The starting design is a 71-residue helical minibinder that lies against a zinc ribbon domain-containing protein from Chryseobacterium, gripping it mainly with its first and third helices.

Target sequence: MDQEVIDYIRNYFGNLMTDDEQSALKYHMYTSKTSEDSQMRRMMIERGWINQDPEVMKLLKNGYEEFEQNTMKRIMTETPEKIFFNNCPECGKLARTPLAKQCRHCGHSWRDE

Starting binder sequence: NELEKNNLELLEFLEELYNLFEKANEEKVKKIVEVYEKIMEKAKYVSKEARELAKYIFKFLGVEFVVEIVQ

Predicted complex (target, then binder):
Amino acid sequence: MDQEVIDYIRNYFGNLMTDDEQSALKYHMYTSKTSEDSQMRRMMIERGWINQDPEVMKLLKNGYEEFEQNTMKRIMTETPEKIFFNNCPECGKLARTPLAKQCRHCGHSWRDE
Amino acid sequence: NELEKNNLELLEFLEELYNLFEKANEEKVKKIVEVYEKIMEKAKYVSKEARELAKYIFKFLGVEFVVEIVQ
Repeated sequence: MDQEVIDYIRNYFGNLMTDDEQSALKYHMYTSKTSEDSQMRRMMIERGWINQDPEVMKLLKNGYEEFEQNTMKRIMTETPEKIFFNNCPECGKLARTPLAKQCRHCGHSWRDE
Repeated sequence: NELEKNNLELLEFLEELYNLFEKANEEKVKKIVEVYEKIMEKAKYVSKEARELAKYIFKFLGVEFVVEIVQ
């Protein structure tokens, strides 16, 4: 699955993730830019914002990139009808956002449609 | 200290932002913009680590898309 499609689904349809998948994503977000011994990491752990349950960690066992691809493939297999793919009517490529009215690839505008 | 206090407040705003996105609907869009603005203001007074975390989270949640809708 193309990274552009993965980013689109993650950014705009993240509510389709399971509770464990949401927790794994949150773990990645909070730990990617904080060191293990930082004040910020300690505060997040104390507040219970980081979930390290075995089921959550299992989703991340082969790294975040594989977790993300697996999650998006699951969503596309189980609930593809819940995603609006805003494809450019001229070139067919995915627009930047679900509400975009101009293609970032070919420049075609469909604001009047 | 003051830096630690500002870092904690930023983290609380980021957690609030995440929770708003998890349960997003039209009524919460204004709240998302309000929290985004609080994060941008607080970011002036936090550690580099906290600023990098905020930028990373904005990317993952698609915050710019939501802010564009309101503006």

On the binder's first helix, Leu11 rests against the target's Met40, Met43, Met44 and Trp49, while Glu12 and Glu15 form salt bridges with the target's Arg47 and Lys26, respectively. On the third helix, Leu53, Tyr56, Ile57 and Phe60 cover the surface around the target's Met29 and Tyr30. The fourth helix reaches the target's Leu99.

All structures and effects described here come from computation, with none measured in the laboratory. Each mutant is made from, and compared with, the best design so far, called the template.

## Binder positions 49 and 53

What happens on changing glutamate 49 to isoleucine and leucine 53 to tryptophan? Glu49 touches the target's Thr34 and Met40 and hydrogen-bonds to its Ser35 backbone, while Leu53 lies against the target's Tyr30, Lys33 and Met40.

Predicted affinity decreases sharply. The model cannot place this mutant reliably, so its contacts are unknown. Tryptophan may be too bulky here, but the two mutations cannot be judged separately.

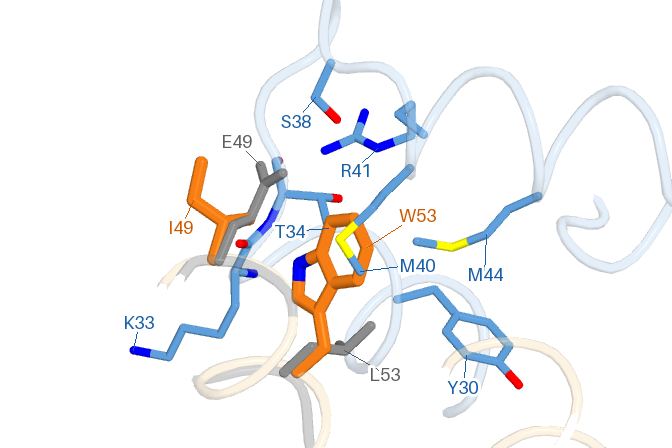
Leucine 53 to tryptophan and glutamate 49 to isoleucine are laid onto the starting pose, with old side chains gray, new ones orange, and target residues including Tyr30, Thr34 and Met40 blue. These views use one predicted model apiece and draw its polar contacts as dashes; some don't hold up in repeat predictions, and the text doesn't count them.

## Binder positions 8 and 11

How does the binder respond to leucine 8 to glutamate with leucine 11 to valine? Leu8 contacts the target's Met43 and Arg47, and Leu11 its Met40, Met43, Met44 and Trp49.

Predicted affinity is about the same, and the template stays. Glu8 keeps the target's Met43 and forms a salt bridge with its Arg47, while the shorter Val11 loses Met40. The binder's Glu22 also gains a hydrogen bond to target Gln22. New polar contacts may offset the lost packing.

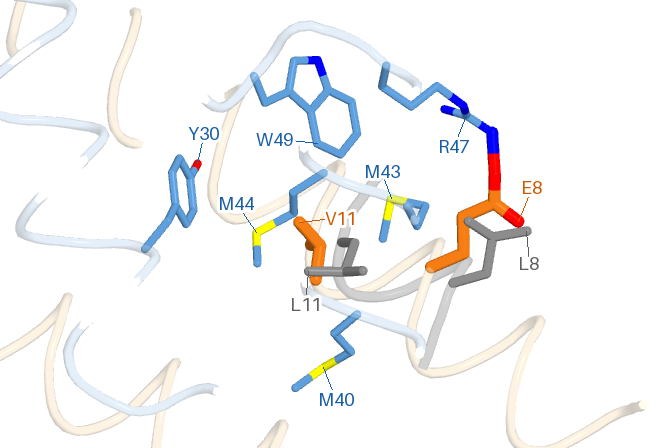
Leucine 11 to valine and leucine 8 to glutamate appear beside target Met40, Met43, Arg47 and Trp49.

## Binder positions 22 and 65

What follows from glutamate 22 to lysine and phenylalanine 65 to aspartate? Glu22 only grazes the target's Asn15, and Phe65 hardly reaches its Tyr12 and Thr97.

The pair is predicted to improve binding and becomes the template. Lys22 lies against the target's Gly14 and Gln22, and Asp65 meets its Arg96. An acid plausibly suits that positive neighbor better than a little-used aromatic ring, though either mutation could supply the gain.

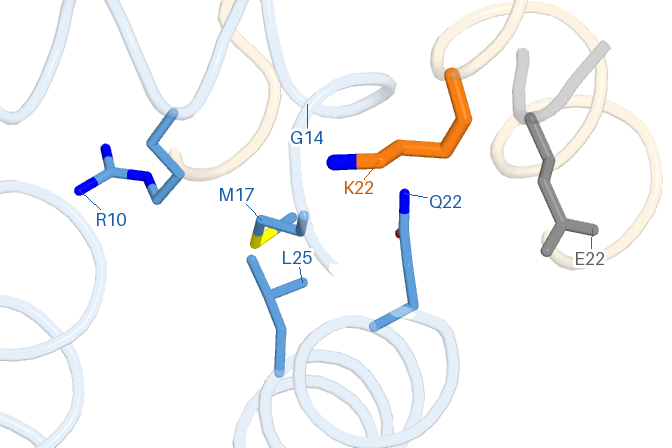
Glutamate 22 to lysine is shown with target Arg10, Gly14 and Gln22.

## Binder positions 7 and 15

What do asparagine 7 to arginine and glutamate 15 to aspartate do? In this template Asn7 brushes the target's Gln39 and Met40. Glu15 pairs with the target's Lys26, hydrogen-bonds to its Tyr30 and touches its Trp49.

By the model, this mutant is less likely to bind. Asp15 keeps the same partners and Arg7 reaches target Met40, so the local contacts do not explain the result. Elsewhere, packing against target Gln39, Met43 and Thr34 is lost while bonds to Asn11 and Arg96 appear, suggesting that the binder shifts.

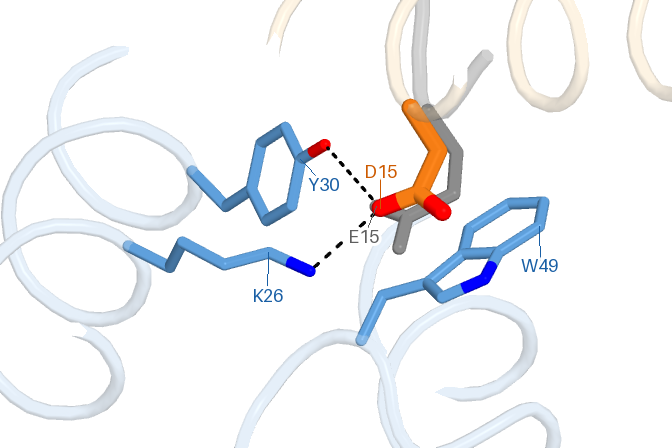
Glutamate 15 to aspartate faces target Lys26, Tyr30 and Trp49.

## Binder positions 49 and 50

How does glutamate 49 to asparagine fare alongside alanine 50 to leucine? Both original residues touch the target's Met40, and Glu49 also engages its Thr34 and Ser35.

The mutations are predicted to impair binding. Leu50 still meets target Met40, but Asn49 scarcely reaches it and gives up the other partners. Asparagine may be too short to span the gap to this target loop, although crowding by leucine is also possible.

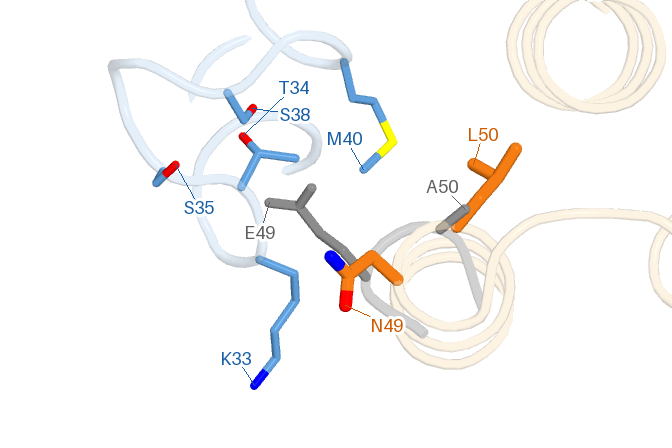
Glutamate 49 to asparagine and alanine 50 to leucine are drawn near target Thr34, Ser35 and Met40.

## Binder position 22

What is the effect of lysine 22 to asparagine? Lys22 rests against the target's Gly14 and Gln22.

Predicted affinity is essentially unchanged, so the template keeps lysine. Asn22 hydrogen-bonds to target Gln22. A positive charge therefore seems unnecessary here, and the earlier gain may owe more to removing glutamate or to the mutation at binder position 65.

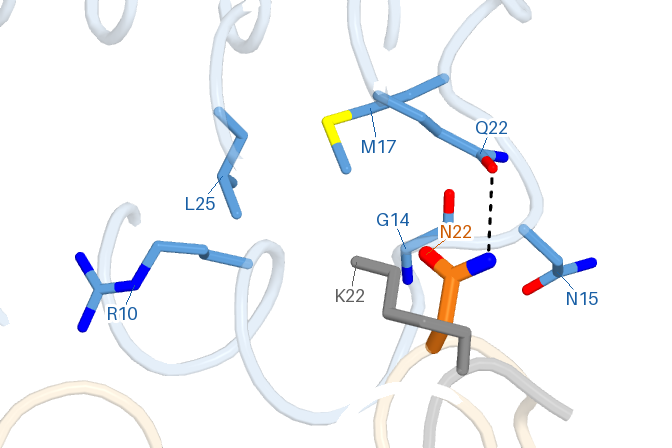
Lysine 22 to asparagine appears with target Gly14, Asn15 and Gln22.

## Binder position 21

What comes of changing phenylalanine 21 to methionine? Phe21 makes only glancing contact with the target's Asn11 and Tyr12.

Predicted affinity increases greatly, and this mutant is the new template. Met21 settles against target Tyr12. Nearby, the binder's Lys22 gains a backbone hydrogen bond with target Gly14, its Lys23 meets target Asn15, and its Gly62 backbone bonds to target Tyr12. A flexible side chain probably lets this whole region sit closer than the rigid ring does.

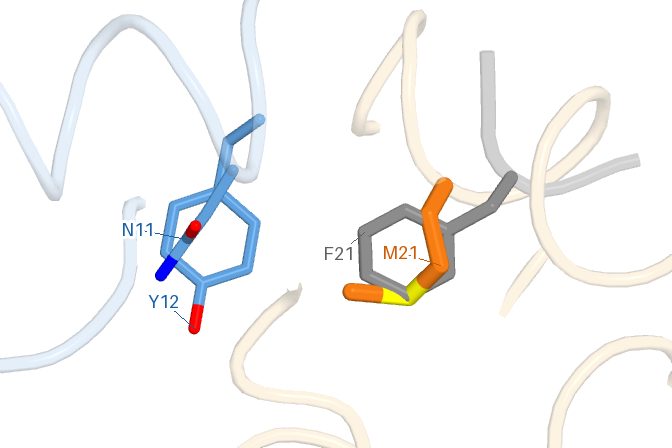
Phenylalanine 21 to methionine is shown beside target Asn11 and Tyr12.

## Binder positions 23 and 53

How do lysine 23 to glycine and leucine 53 to phenylalanine affect the design? Lys23, in a loop, touches the target's Asn15, and Leu53 sits among its Tyr30, Lys33, Met40 and Met44.

Predicted affinity decreases. Gly23 has almost no contact, Phe53 trades target Lys33 for Thr34, and the binder's Tyr56 loses its hydrogen bond to target His28. The ring may displace the third helix, and glycine may loosen the loop.

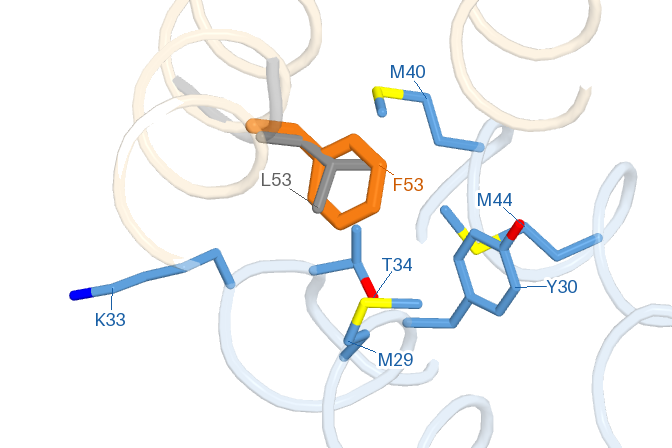
Leucine 53 to phenylalanine lies among target Tyr30, Lys33, Thr34 and Met40.

## Binder positions 11 and 53

What about leucine 11 to lysine with leucine 53 to tyrosine? Both leucines touch the target's Met40 and Met44. Leu11 also meets its Met43 and Trp49, and Leu53 its Tyr30 and Lys33.

The model makes this mutant far less likely to bind. Lys11 exchanges target Met40 for Tyr30, while Tyr53 leaves target Tyr30 and Lys33 for Thr34. The binder's Glu49 loses its hold on target Thr34 and Ser35. A charge and a large polar ring together probably suit this greasy patch poorly.

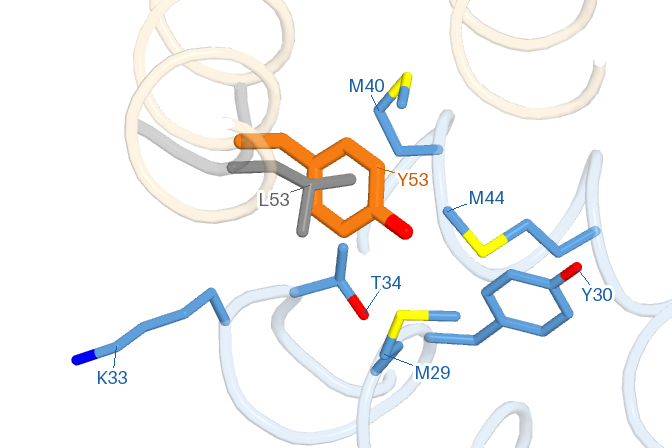
Leucine 53 to tyrosine is drawn with target Tyr30, Thr34, Met40 and Met44.

## Binder position 18

What does tyrosine 18 to lysine do? Tyr18 lies across the target's Lys26 and Met29.

It is predicted to impair binding severely. Lys18 keeps both neighbors and hydrogen-bonds to target Gln22, but the binder's Lys22 loses its own bond there, and its Leu53 parts from target Tyr30 and Met40. Likely causes are the loss of a broad aromatic face and the arrival of a positive charge beside the target's Lys26.

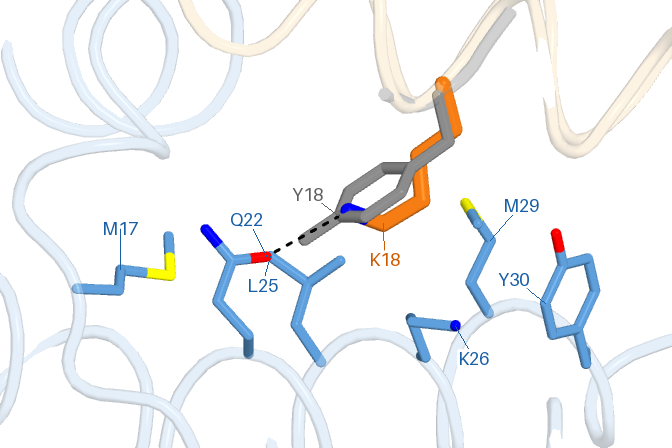
Tyrosine 18 to lysine appears near target Gln22, Lys26 and Met29.

## Binder positions 53 and 61

Where do leucine 53 to valine and leucine 61 to phenylalanine lead? Leu53 contacts the target's Tyr30, Lys33, Met40 and Met44, and Leu61 its Met29.

There is a large decrease in predicted affinity. Val53 no longer reaches target Tyr30. Phe61 keeps target Met29 and bonds through its backbone to Asn11, but the binder's Gly62 loses its bond to target Tyr12. Too little bulk at one site, too much at the other, or both could be responsible.

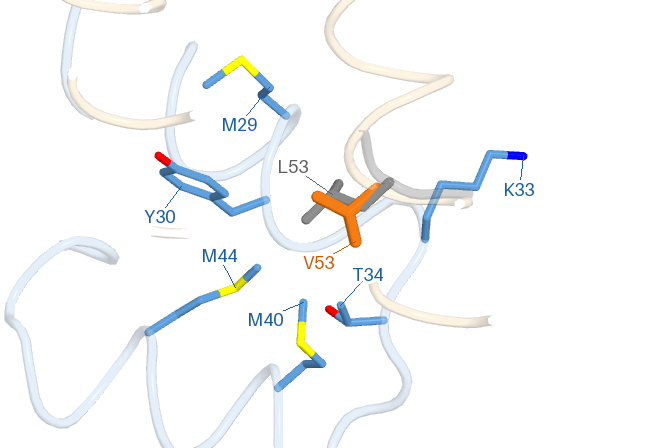
Leucine 53 to valine is shown among target Tyr30, Lys33, Met40 and Met44.

## Binder position 61

How does leucine 61 to phenylalanine behave alone? Leu61, at the end of the third helix, touches the target's Met29.

Predicted affinity again decreases steeply. Phe61 adds contact with target Leu25 and a backbone hydrogen bond to Asn11, while the binder's Leu53 loses target Met44. The ring may wedge the helix out of position despite its added contacts. This mutation could account for the previous result, leaving the effect of valine unresolved.

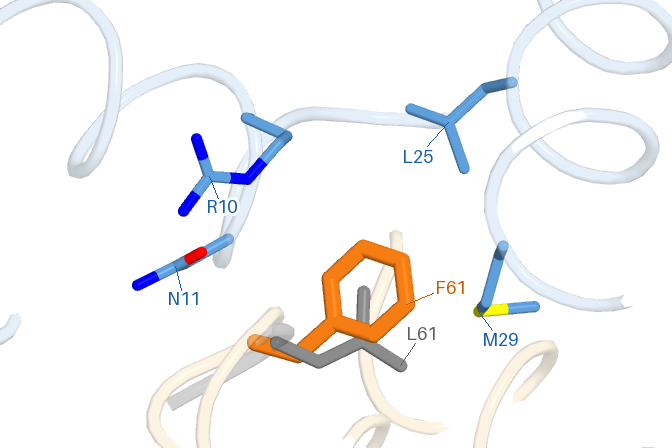
Leucine 61 to phenylalanine faces target Asn11, Leu25 and Met29.

## Binder positions 61 and 68

What if leucine 61 to phenylalanine comes with glutamate 68 to alanine? Leu61 rests on the target's Met29, and Glu68 has no consistent partner in this template.

The pair is predicted to impair binding, though less heavily than phenylalanine alone. Phe61 touches the target's Arg10, Asn11, Leu25 and Met29, and the binder's Leu53 again loses target Met44. Ala68 makes no lasting contact, so the reason for the milder loss is unclear.

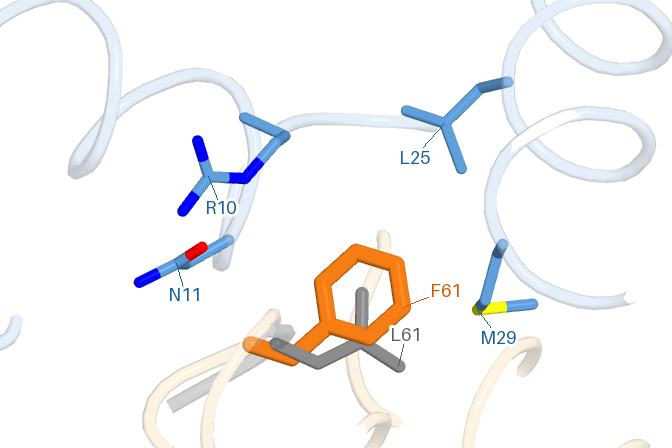
Leucine 61 to phenylalanine is drawn with target Arg10, Asn11, Leu25 and Met29.

## Binder position 69

What results from isoleucine 69 to phenylalanine? Ile69, on the fourth helix, touches the target's Leu99.

The mutant is about as likely to bind as the template, by the model, and isoleucine stays. Phe69 contacts target Ala100 instead, apparently swapping one peripheral contact for another of similar worth.

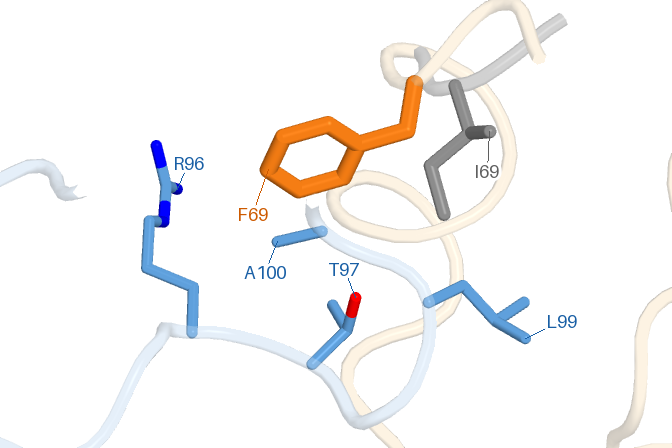
Isoleucine 69 to phenylalanine appears beside target Leu99 and Ala100.

## Binder positions 24 and 49

How does the design take alanine 24 to leucine and glutamate 49 to methionine? Ala24 touches the target's Tyr12. Glu49 lies against its Thr34 and Met40 and hydrogen-bonds to its Ser35 backbone and Ser38.

Predicted affinity increases, and both mutations enter the template. Leu24 spans the target's Tyr12, Pro98 and Leu99, and the binder's Glu26 now reaches that leucine too. Met49 gives up the hydrogen bonds but fits against target Thr34, Ser38 and Met40. Broader nonpolar contact is a plausible reason, with each mutation's share unknown.

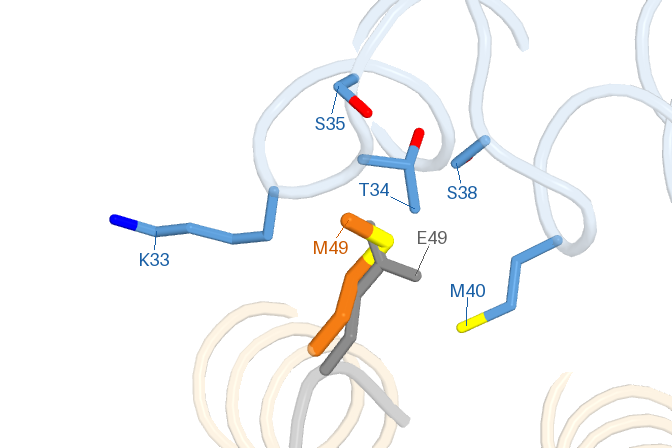
Glutamate 49 to methionine is shown near target Thr34, Ser38 and Met40.

## Binder positions 21 and 50

What happens with methionine 21 to threonine and alanine 50 to leucine? Met21 leans on the target's Tyr12, and Ala50 on its Met40.

This mutant is less likely to bind, by the model. Thr21 only skims target Asn11 and Tyr12, Leu50 finds no new partner, and the binder's Tyr56 loses target Met29. Threonine is probably too short, but Leu50, present in an earlier unfavorable pair, may contribute.

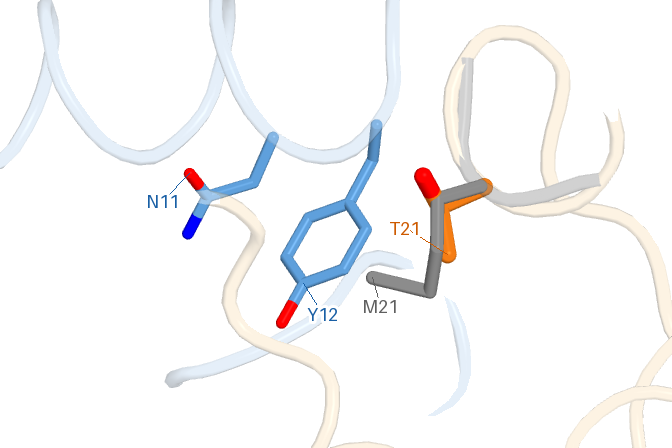
Methionine 21 to threonine lies next to target Asn11 and Tyr12.

## Binder position 11

What does leucine 11 to lysine do by itself? Leu11 nestles among the target's Met40, Met43, Met44 and Trp49.

The mutation is predicted to impair binding. Lys11 touches target Tyr30 and Trp49 and leaves the methionines, probably because they offer nothing to balance its charge. Valine, tolerated earlier as part of a pair, keeps this position nonpolar.

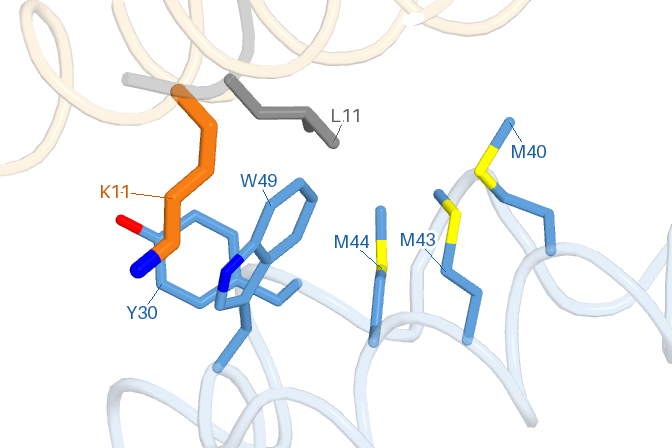
Leucine 11 to lysine is drawn among target Tyr30, Met40, Met43, Met44 and Trp49.

## Binder positions 22 and 57

How do lysine 22 to serine and isoleucine 57 to phenylalanine compare with the template? Lys22 makes backbone hydrogen bonds with the target's Gly14 and Asn15 and also bonds to its Gln22. Ile57 covers the target's Met29 and Tyr30.

Together they decrease predicted affinity. Ser22 retains the backbone bonds but loses target Gln22, while Phe57 has the same partners as isoleucine. The cost may lie in the missing bond, which asparagine can also make, or in fitting a larger ring into the same space.

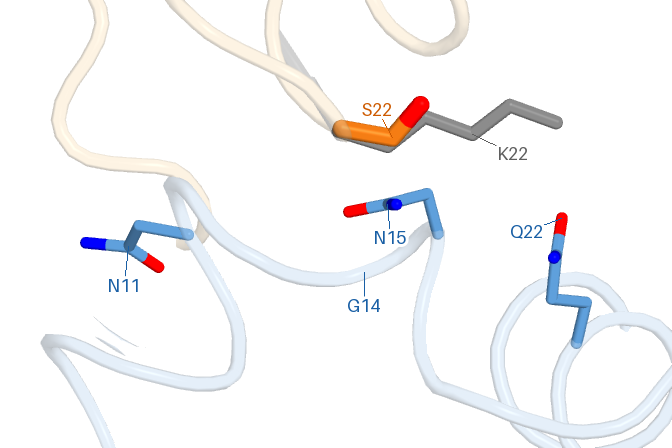
Lysine 22 to serine appears with target Gly14, Asn15 and Gln22.

## Binder positions 4 and 53

What follows from glutamate 4 to phenylalanine with leucine 53 to phenylalanine? Glu4 hydrogen-bonds to the target's Gln39, and Leu53 here contacts its Tyr30 and Lys33.

The pair is predicted to impair binding greatly. Phe4 touches target Gln39 and Met43 without the hydrogen bond. Phe53 leaves target Lys33 and reaches Thr34, Met40 and Met44, while the binder's Met49 loses target Thr34 and Ser38. As before, a ring at position 53 seems to displace residue 49, though its effect is not isolated.

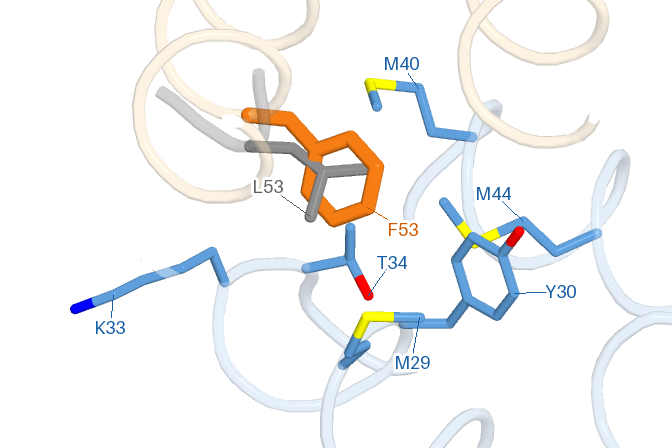
Leucine 53 to phenylalanine is shown with target Tyr30, Lys33, Thr34 and Met40.

## The best design and what the target wants

The best design carries phenylalanine 21 to methionine, glutamate 22 to lysine, alanine 24 to leucine, glutamate 49 to methionine and phenylalanine 65 to aspartate. By the model, it is far more likely to bind than the starting design.

Final binder sequence: NELEKNNLELLEFLEELYNLMKKLNEEKVKKIVEVYEKIMEKAKYVSKMARELAKYIFKFLGVEDVVEIVQ

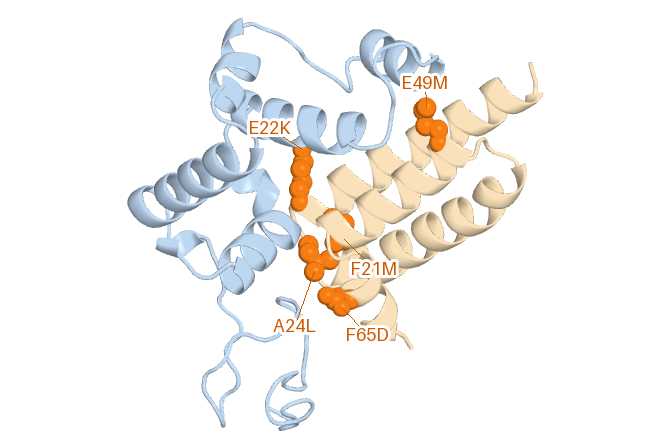
The whole final complex shows the target in pale blue and the binder in pale orange, with side chains that differ from the start as orange spheres.

The predictions favor a largely nonpolar center with closely matched side chains: Leu11 against the target's methionine cluster and Trp49, Tyr18 across its Lys26 and Met29, and Leu53, Ile57 and Leu61 along the surface around its Met29 and Tyr30. The binder's Tyr56 and Phe60 also make broad contact there, although no mutant tests them. Acidic binder residues at 12, 15 and 65 complement the target's Arg47, Lys26 and Arg96, respectively.

Around this center, the clearest predicted preference is for a flexible methionine at binder position 21, against target Tyr12. Position 22 accepts lysine or asparagine, both of which reach target Gln22, and Leu24 and Met49 are favored as a pair. The predictions argue against lysine at 11 or 18 and phenylalanine at 61. Aromatic rings at 53 and leucine at 50 also look best avoided, though that evidence comes only from paired mutations.